Reading the interface between a minibinder and a Rieske protein

The surface this binder covers on a bacterial Rieske (2Fe-2S) protein is made of loops and neighbouring strands, where methionine, tryptophan and isoleucine side chains lie among polar and charged groups. The binder is an 83-residue miniprotein that meets it with two helices, two strands and some loops. Every structure here is predicted, and every verdict on binding is computed from the modelled interface rather than measured.

The target sequence, which may be one domain of the protein: MQMLQTSSSPMRVKLCTLDQAPQPGKGAAVRSEDGRHWALFNVDGTFHLCEDRCPHMDCPIHDGIVHRGVVTCMWHQWQFDLATGECLLSEHIRLTKHPTSIDNGIIYANLP

The starting binder sequence: GKRKELMSGKQYEKNLKELIEIAKEQGDEEKVKKLEKMLKDYREAVKKFRAEKGIKGDVYVAIIKDKSKPDEPPRIEVVPPPQ

The predicted pose of the binder on its target:
Amino acid sequence: MQMLQTSSSPMRVKLCTLDQAPQPGKGAAVRSEDGRHWALFNVDGTFHLCEDRCPHMDCPIHDGIVHRGVVTCMWHQWQFDLATGECLLSEHIRLTKHPTSIDNGIIYANLP
Amino acid sequence: GKRKELMSGKQYEKNLKELIEIAKEQGDEEKVKKLEKMLKDYREAVKKFRAEKGIKGDVYVAIIKDKSKPDEPPRIEVVPPPQ
């Protein structure tokens, strides 16, 4: 029981305010208060969060082109489904995603 | 997994042109300007590389990201064809 309780406790890290968040169809680089680098995307009002790192060659993904829920890395043009994090070319390759929550106008990363 | 460190110059230019068209269709003026600058910088780098190395054929591109400096954007380097 102890191990399950420890692993299930959510940790929230503040990302940005809604006013600072990307507009629909856009992504943005976000640095959380703990110094970590994120890519935050807005797909029709739904926020998707991943580490700002394309798993291919570690290029940033935040400035990628978003179209119909898919982000295309500007560097090597690998494509990822933002809802699942999966690469369109290989399901074994994923963005490192985390859930978000919005509380009192602030967007948080929910970390394990 | 294996990582692709090199891309042909023709493929890199084609990729940028396609991304520019998508950004234009979306009305994303800031992204268009960024991508157009990347394409212009690439073309200037190829011109300089060919003058320095005397190479008239294909070139390749290495895209370089320093993981120890996460705030620095990637850069490109024009290189000769492998082998």
């Amino acid at each position: 029981m102890q191990m399950l309780q420890t692993s299930s406790s959510p940790m929230r890290v503040k990302l940005c305010t809604l006013d600072q968040a990307p507009q629909p169809g856009k992504g943005a680089a976000v640095r959380s208060e703990d110094g970590r680098h994120w890519a935050l995307f807005n797909v029709d009002g739904t926020f998707h969060l991943c580490e700002d790192r394309c798993p291919h060659m570690d290029c940033p993904i935040h400035d990628g082109i978003v179209h119909r829920g898919v982000v295309t890395c500007m560097w090597h043009q690998w494509q990822f489904d933002l809802a699942t994090g999966e690469c369109l070319l290989s399901e074994h390759i994923r963005l490192t995603k985390h859930p978000t929550s919005i509380d009192n106008g602030i967007i948080y990363a929910n970390l394990p | 997994g294996k990582r692709k460190e090199l891309m042909s110059g023709k493929q890199y230019e084609k990729n940028l042109k396609e991304l520019i068209e998508i950004a234009k269709e979306q009305g994303d003026e800031e992204k268009v300007k960024k991508l157009e600058k990347m394409l212009k910088d690439y073309r200037e780098a190829v011109k300089k590389f060919r003058a320095e190395k005397g190479i008239k054929g294909d070139v390749y591109v290495a895209i370089i990201k320093d993981k120890s400096k996460p705030d620095e954007p990637p850069r490109i380097e024009v290189v000769p064809p492998p082998q």

Each trial mutates the running best, initially the starting binder, and is compared with it.

1. What does Lys4Arg do in the binder's first strand? It is predicted to destabilize the complex. The lysine only grazes target Met57, and the arginine finds no steady partner. Elsewhere, binder Ile22 gains packing on target Ile65 while binder Pro70 leaves target His37. The contacts give no clear cause, and the starting design stays.

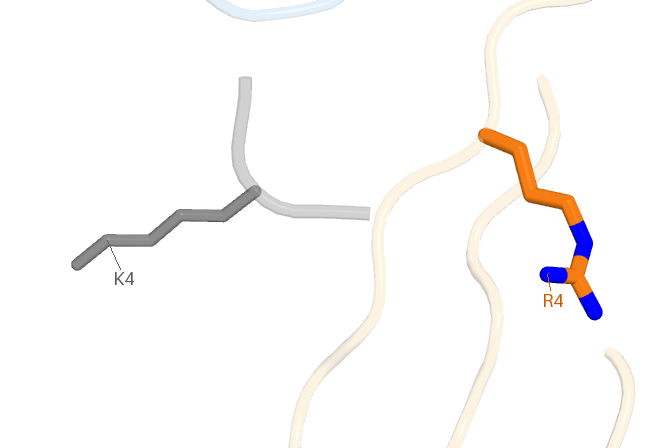
Lys4Arg, with the old binder laid onto the new pose, the old side chain gray and the new one orange; target residues, blue in other close-ups, are too distant to be drawn. Throughout, dashed lines are the polar contacts of just the one model drawn; some don't hold up in repeat predictions, and the text doesn't count them.

2. How does Met7Lys, further along that strand, fare? The modelled interface improves, and this becomes the running best. Where methionine rested against target His76, lysine hydrogen-bonds to that residue's backbone and lies against target Gln77. Binder Arg3 and Glu5 also gain hydrogen bonds, to the target's His56 backbone and Trp78 respectively. Better polar anchoring of this strand may outweigh the contacts lost by binder Leu19 and Lys31.

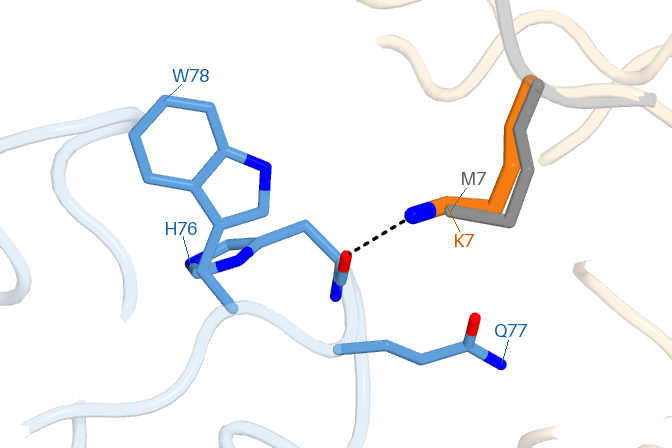
Met7Lys beside target His76, Gln77 and Trp78, with the old binder laid onto the new pose.

3. What follows from Lys67His in a binder loop? The modelled interface deteriorates sharply. Both side chains lie against target Asp58, but histidine is shorter and mostly neutral, so it probably complements the acid less well. Binder Lys7 and Tyr12 also lose contacts with target Gln77.

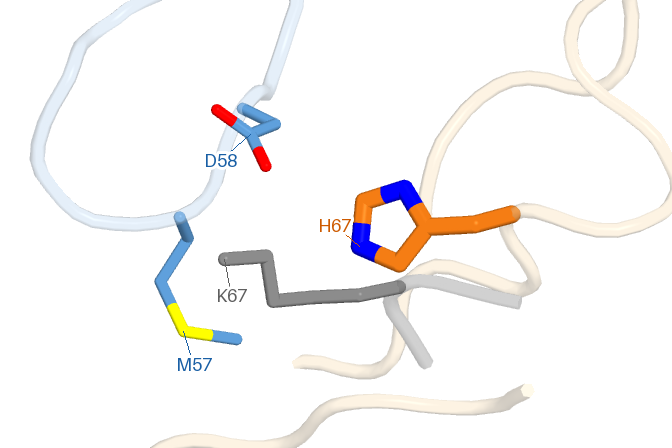
Lys67His with target Met57 and Asp58.

4. What happens when Ile22Ala in the first helix joins Leu35Met in the second? The pair is predicted to destabilize the complex greatly. Isoleucine covered target Ile65 and His67, whereas alanine hardly reaches Ile65. Methionine keeps leucine's partners, target Ile65 and Met74. Lost hydrophobic packing at position 22 is a plausible cause, but neither mutation is tested alone.

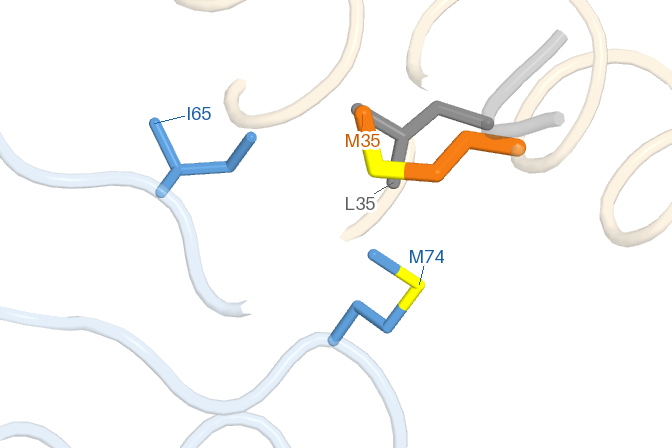
Leu35Met with target Ile65 and Met74.

5. How do Ile63Tyr in the second strand and Pro74Trp in a loop affect the model? Its interface deteriorates severely. Isoleucine sat against target Met57 and His76, and proline against target Cys59 and Trp75. The larger aromatic rings may crowd this surface, but the variant cannot be placed reliably, so its contacts are unknown.

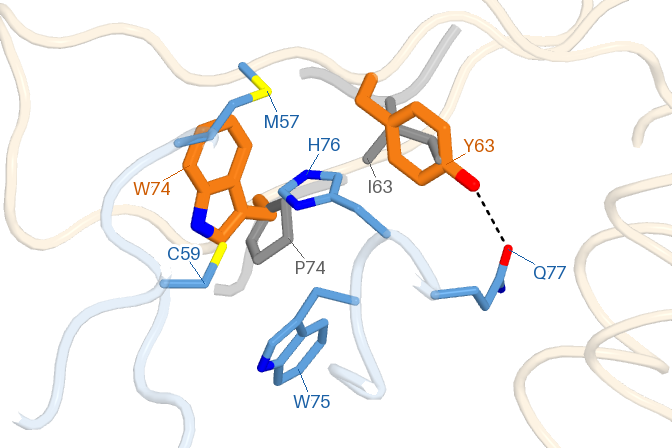
Pro74Trp and Ile63Tyr with target Met57, Cys59, Trp75, His76 and Gln77.

6. What about Pro74Ala on its own? A large destabilization is predicted. Alanine only brushes target Cys59 and Trp75, against which the proline ring fitted, and binder Lys34 also loses its packing on Trp75. Proline probably supplies both a compact nonpolar surface and a restrained backbone that shapes the loop.

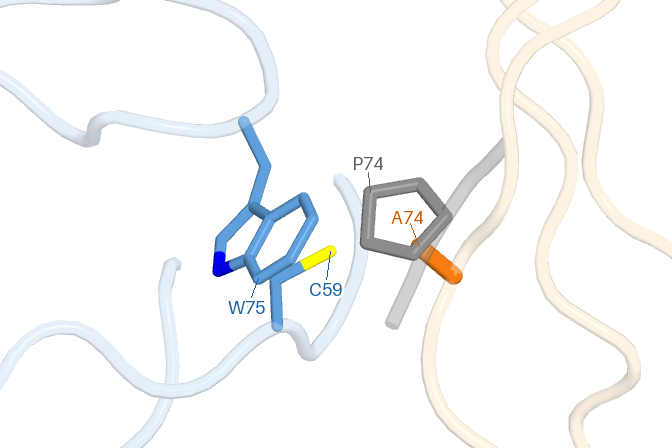
Pro74Ala with target Cys59 and Trp75.

7. What is the effect of Leu19Phe in the first helix? The modelled interface deteriorates badly. Leucine nestles against target Ile65 and Thr72, and a rigid phenyl ring may fit that spot poorly despite being hydrophobic too. The variant's position on the target is too uncertain to check this.

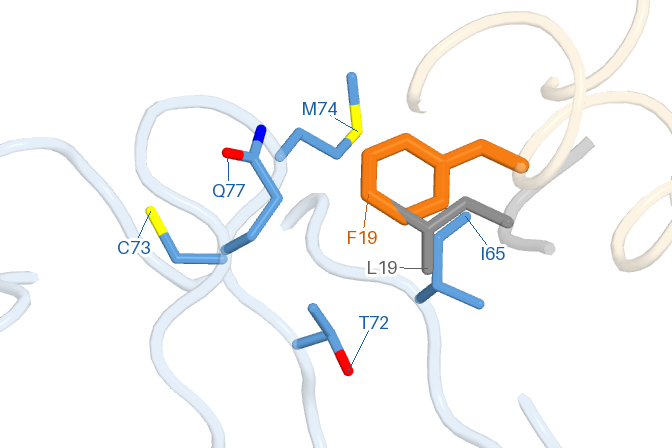
Leu19Phe with target Ile65, Thr72, Cys73, Met74 and Gln77.

8. What comes of combining Lys4Arg in the first strand with Pro73His in a loop? Together they are predicted to stabilize the complex greatly, and both enter the running best. Arg4 again has no steady target contact. Proline touched only target Trp75; histidine keeps that contact, adds target Pro60 and hydrogen-bonds to target Asp63. Nearby, binder Lys65 gains a hydrogen bond to the target's Asp58 backbone, although binder Lys34 gives up its salt bridge with Asp63. A ring that both packs and hydrogen-bonds seems well suited here, but Pro73His is not tested alone, so the gain belongs to the pair.

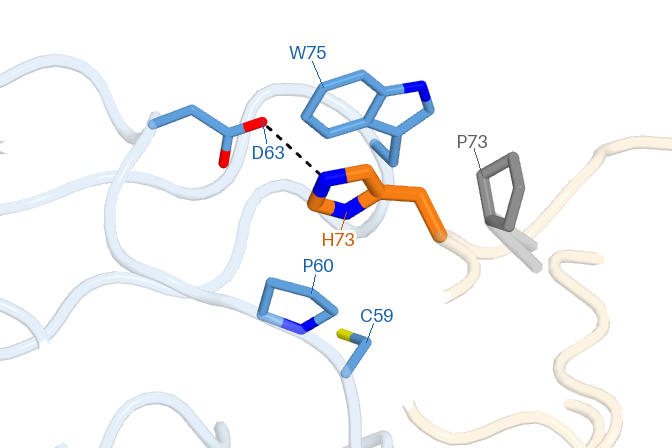
Pro73His with target Cys59, Pro60, Asp63 and Trp75.

9. How does the complex respond to Tyr12Asn in the first helix with Asp28Gln in the following loop? It is predicted to be much less stable. Tyrosine held target Gln77 through packing and a backbone hydrogen bond, while asparagine scarcely touches it. Glutamine still meets target Lys26 but lacks the charge for aspartate's salt bridge. Either loss could matter.

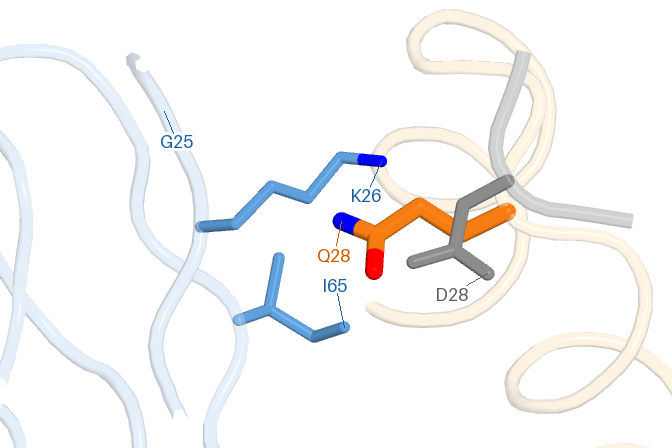
Asp28Gln with target Gly25, Lys26 and Ile65.

10. What do Gln11Ser in the first helix and Lys65Tyr in the second strand bring? The modelled interface deteriorates steeply. Glutamine made only glancing contact with target Gln77, but lysine lay along target Met57 and Cys59 and hydrogen-bonded to the Asp58 backbone. Position 65 thus had more to lose, though paired mutations and an unreliable pose leave the cause open.

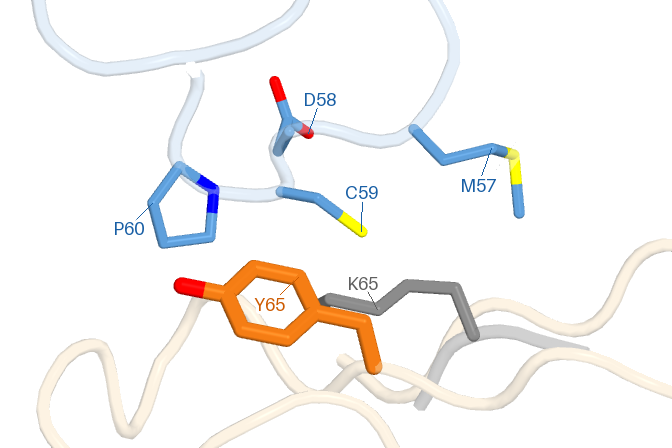
Lys65Tyr with target Met57, Asp58, Cys59 and Pro60.

11. How does Leu19Phe behave in the present running best? Once more it is predicted to destabilize the complex strongly. This time the ring can be placed, keeping leucine's contacts with target Ile65 and Thr72 and adding Gln77. However, binder Lys65 loses its bond to the target's Asp58 backbone, and binder Pro74 leaves target His76. The extra bulk may shift the binder, so a new local contact need not mean a better fit.

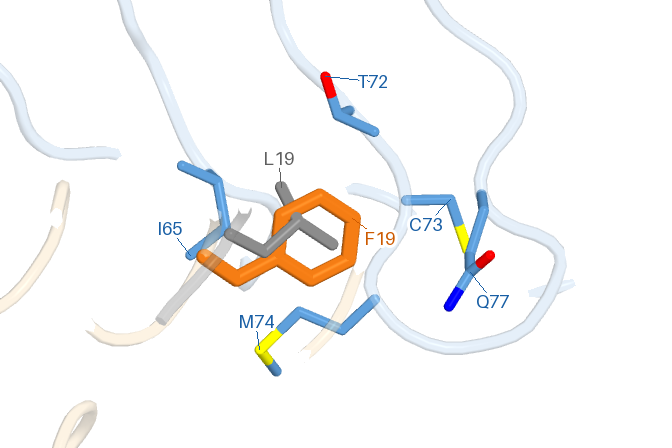
Leu19Phe among target Ile65, Thr72, Cys73, Met74 and Gln77.

12. What results from Asn15Leu in the first helix plus Leu35Ile in the second? The computed interface deteriorates greatly. Leucine at position 15 still touches target Gln77, but its side chain cannot make asparagine's hydrogen bond. Isoleucine at 35 retains the contact with target Met74. Binder Tyr12 and Glu5 also lose hydrogen bonds to target Gln77 and Trp78 respectively, suggesting a disrupted polar network, though the two mutations cannot be separated.

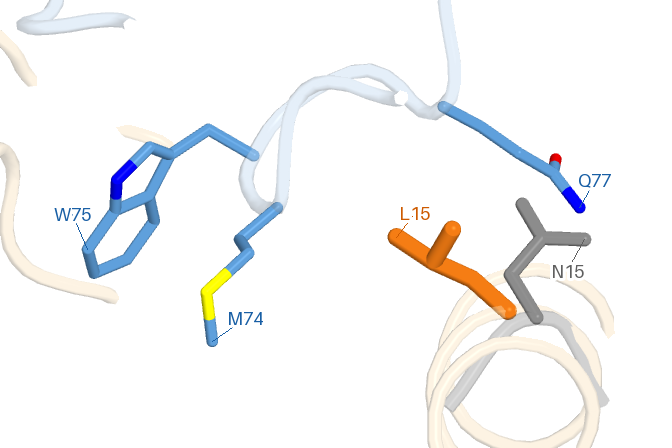
Asn15Leu near target Met74, Trp75 and Gln77, with the old binder laid onto the new pose.

13. Where does Leu16Ser, in the first helix, lead? Predicted stability is about the same, and the running best is kept. Leucine only skimmed target Met74 and Gln77, while serine hydrogen-bonds to Gln77. That bond may do little more than replace one with water, or be offset as binder Pro74 leaves target His76.

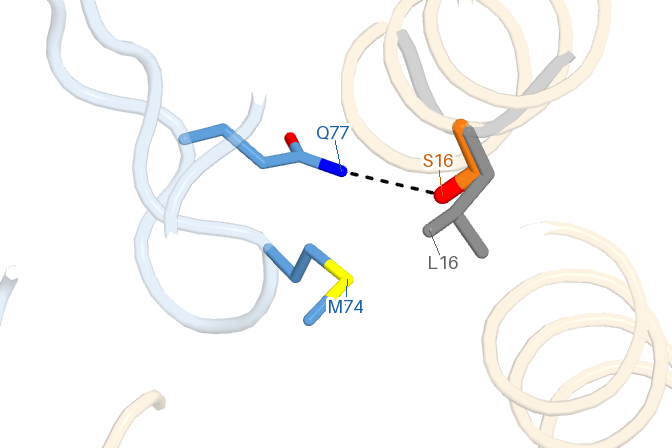
Leu16Ser with target Met74 and Gln77.

14. What does Arg3Tyr do in the first strand? The modelled interface holds roughly level, so arginine stays. Tyrosine gives up the hydrogen bond to the target's His56 backbone, keeps the packing on Met57 and adds Asp58. Either the new packing compensates or the bond contributes little.

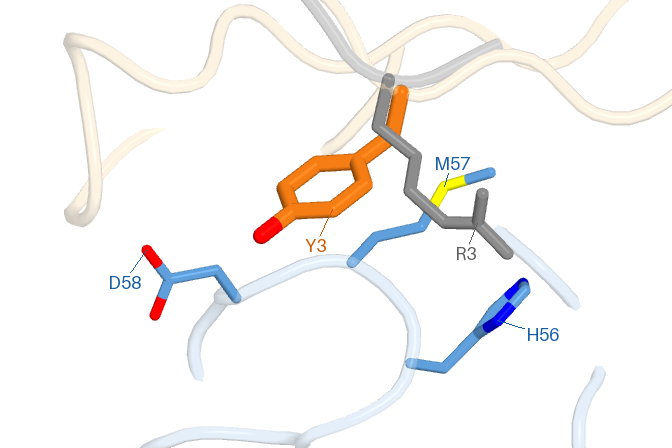
Arg3Tyr with target His56, Met57 and Asp58.

15. How does Leu35Trp fare in the second helix? It is predicted to destabilize the complex severely. Leucine rested on target Met74, and the much larger indole may not fit there. With no trustworthy pose for the variant, crowding remains an inference.

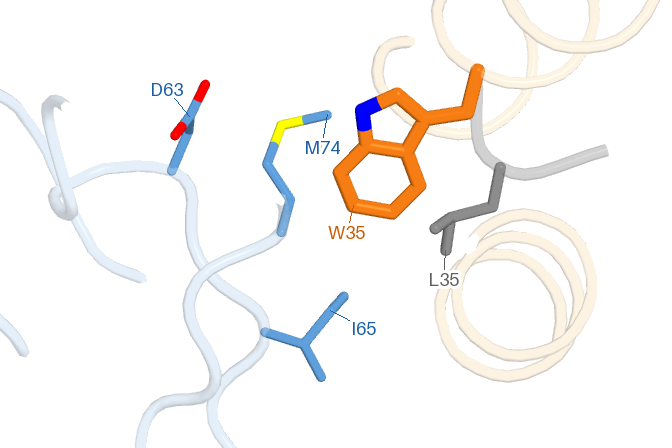
Leu35Trp with target Asp63, Ile65 and Met74.

16. And what of Arg3Gln, back in the first strand? The prediction is essentially unchanged, as is the running best. Glutamine reproduces both arginine's hydrogen bond to the target's His56 backbone and its packing on Met57. All three residues seen here touch Met57, and a positive charge appears unnecessary.

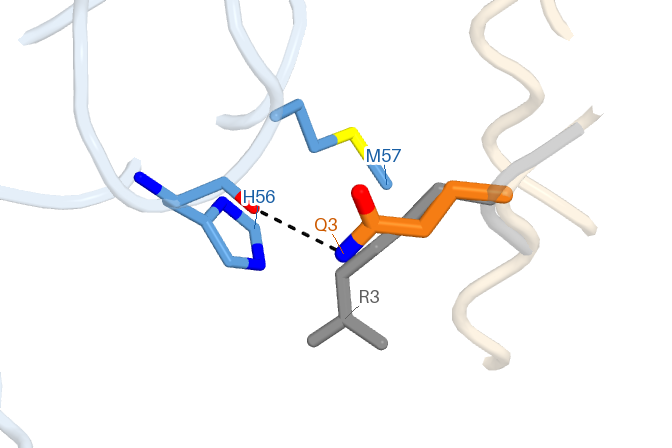
Arg3Gln with target His56 and Met57.

17. What happens with His73Asn in the binder loop? The modelled interface deteriorates sharply. Asparagine keeps contact with target Trp75 but loses the packing on Pro60 and the hydrogen bond to Asp63. Binder Lys34 regains its salt bridge to Asp63, without rescuing the result. Histidine's reach and ring shape probably matter more than polarity alone.

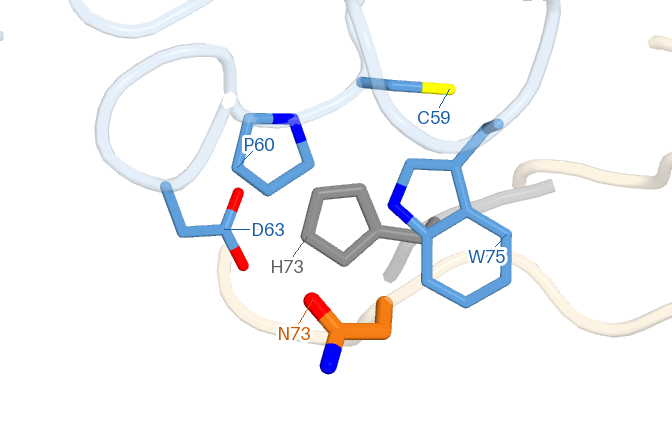
His73Asn with target Cys59, Pro60, Asp63 and Trp75.

18. What is the outcome of Leu19Asp in the first helix with Glu72Arg in a loop? A large loss of stability is predicted. Leucine covered target Ile65 and Thr72, whereas glutamate hardly met target Cys59 and Pro60. Burying a charge against isoleucine is likely to be costly, but the pose is uncertain and neither mutation is isolated.

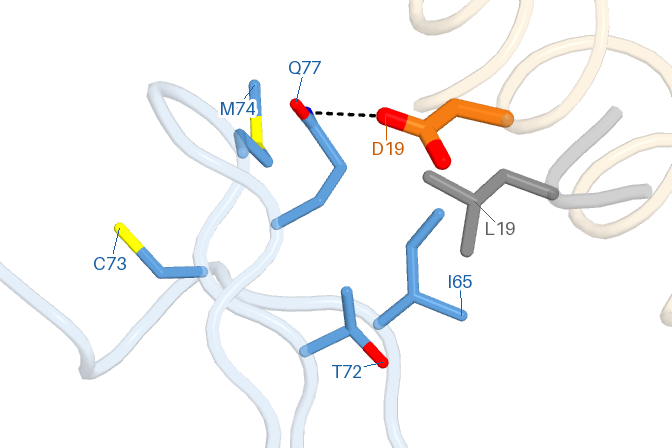
Leu19Asp with target Ile65, Thr72, Cys73, Met74 and Gln77.

19. How do Lys65Leu in the second strand and His73Trp in the loop work out? They are predicted to destabilize the complex greatly. Lysine hydrogen-bonded to the target's Asp58 backbone, and histidine to target Asp63. Leucine's side chain cannot donate such a bond, and tryptophan may be too large to stand in for histidine. No dependable placement emerges to test either idea.

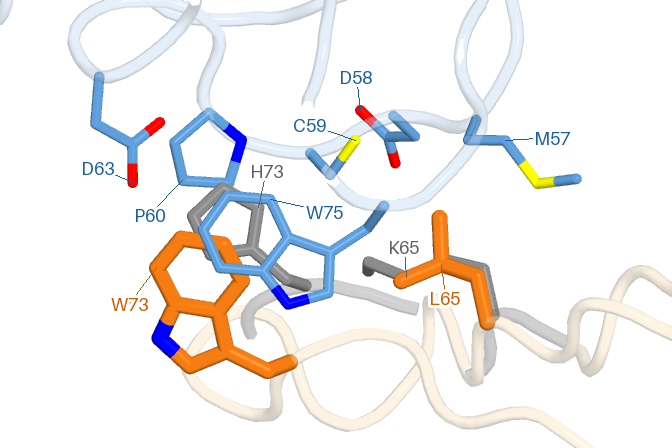
His73Trp and Lys65Leu near target Met57, Asp58, Cys59, Pro60, Asp63 and Trp75, with the variant laid onto the earlier design's pose.

The overall best is the design from trial 8, which carries Lys4Arg, Met7Lys and Pro73His. Its interface is modelled with confidence, and its complex is predicted to be far more stable than the starting one.

Its sequence: GKRRELKSGKQYEKNLKELIEIAKEQGDEEKVKKLEKMLKDYREAVKKFRAEKGIKGDVYVAIIKDKSKPDEHPRIEVVPPPQ

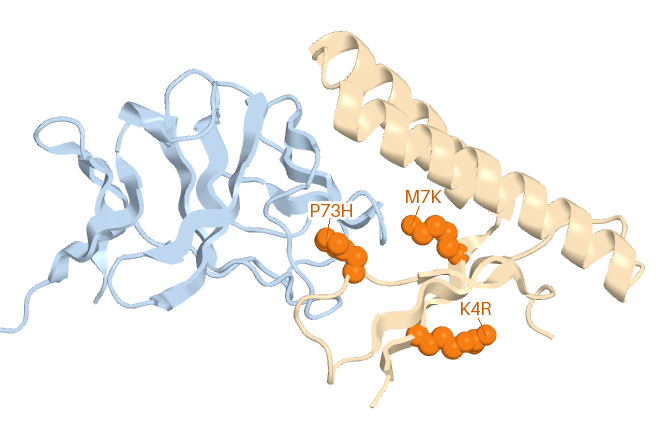
The whole final complex, with the target pale blue, the binder pale orange and the side chains that differ from the start as orange spheres.

What, then, does this target want? Over its Ile65 and Met74, the predictions favor medium-sized aliphatic side chains, supplied by binder Leu19, Ile22 and Leu35. Along the target loops bearing Cys59, Pro60, Asp63 and Trp75, they favor a histidine at binder position 73 that both packs and hydrogen-bonds, followed by proline at 74. Near target Asp58 they favor lysine at binder position 67 and, on the evidence of paired mutations only, at 65.

The favored polar contacts include binder Tyr12 and Asn15 on target Gln77 and the salt bridge from binder Asp28 to target Lys26, although these residues, like Ile22, are changed only in pairs. Lysine is preferred to methionine at binder position 7, even though it is not among the final design's main contacts. Binder positions 3 and 16 accept the alternatives tried.

The predictions argue against aromatic bulk at binder positions 19 and 35, and against shrinking the side chains at 73 or 74. More tentatively, they also discourage placing a charge against target Ile65 or removing the hydrogen-bond partners of target Gln77 and the Asp58 backbone.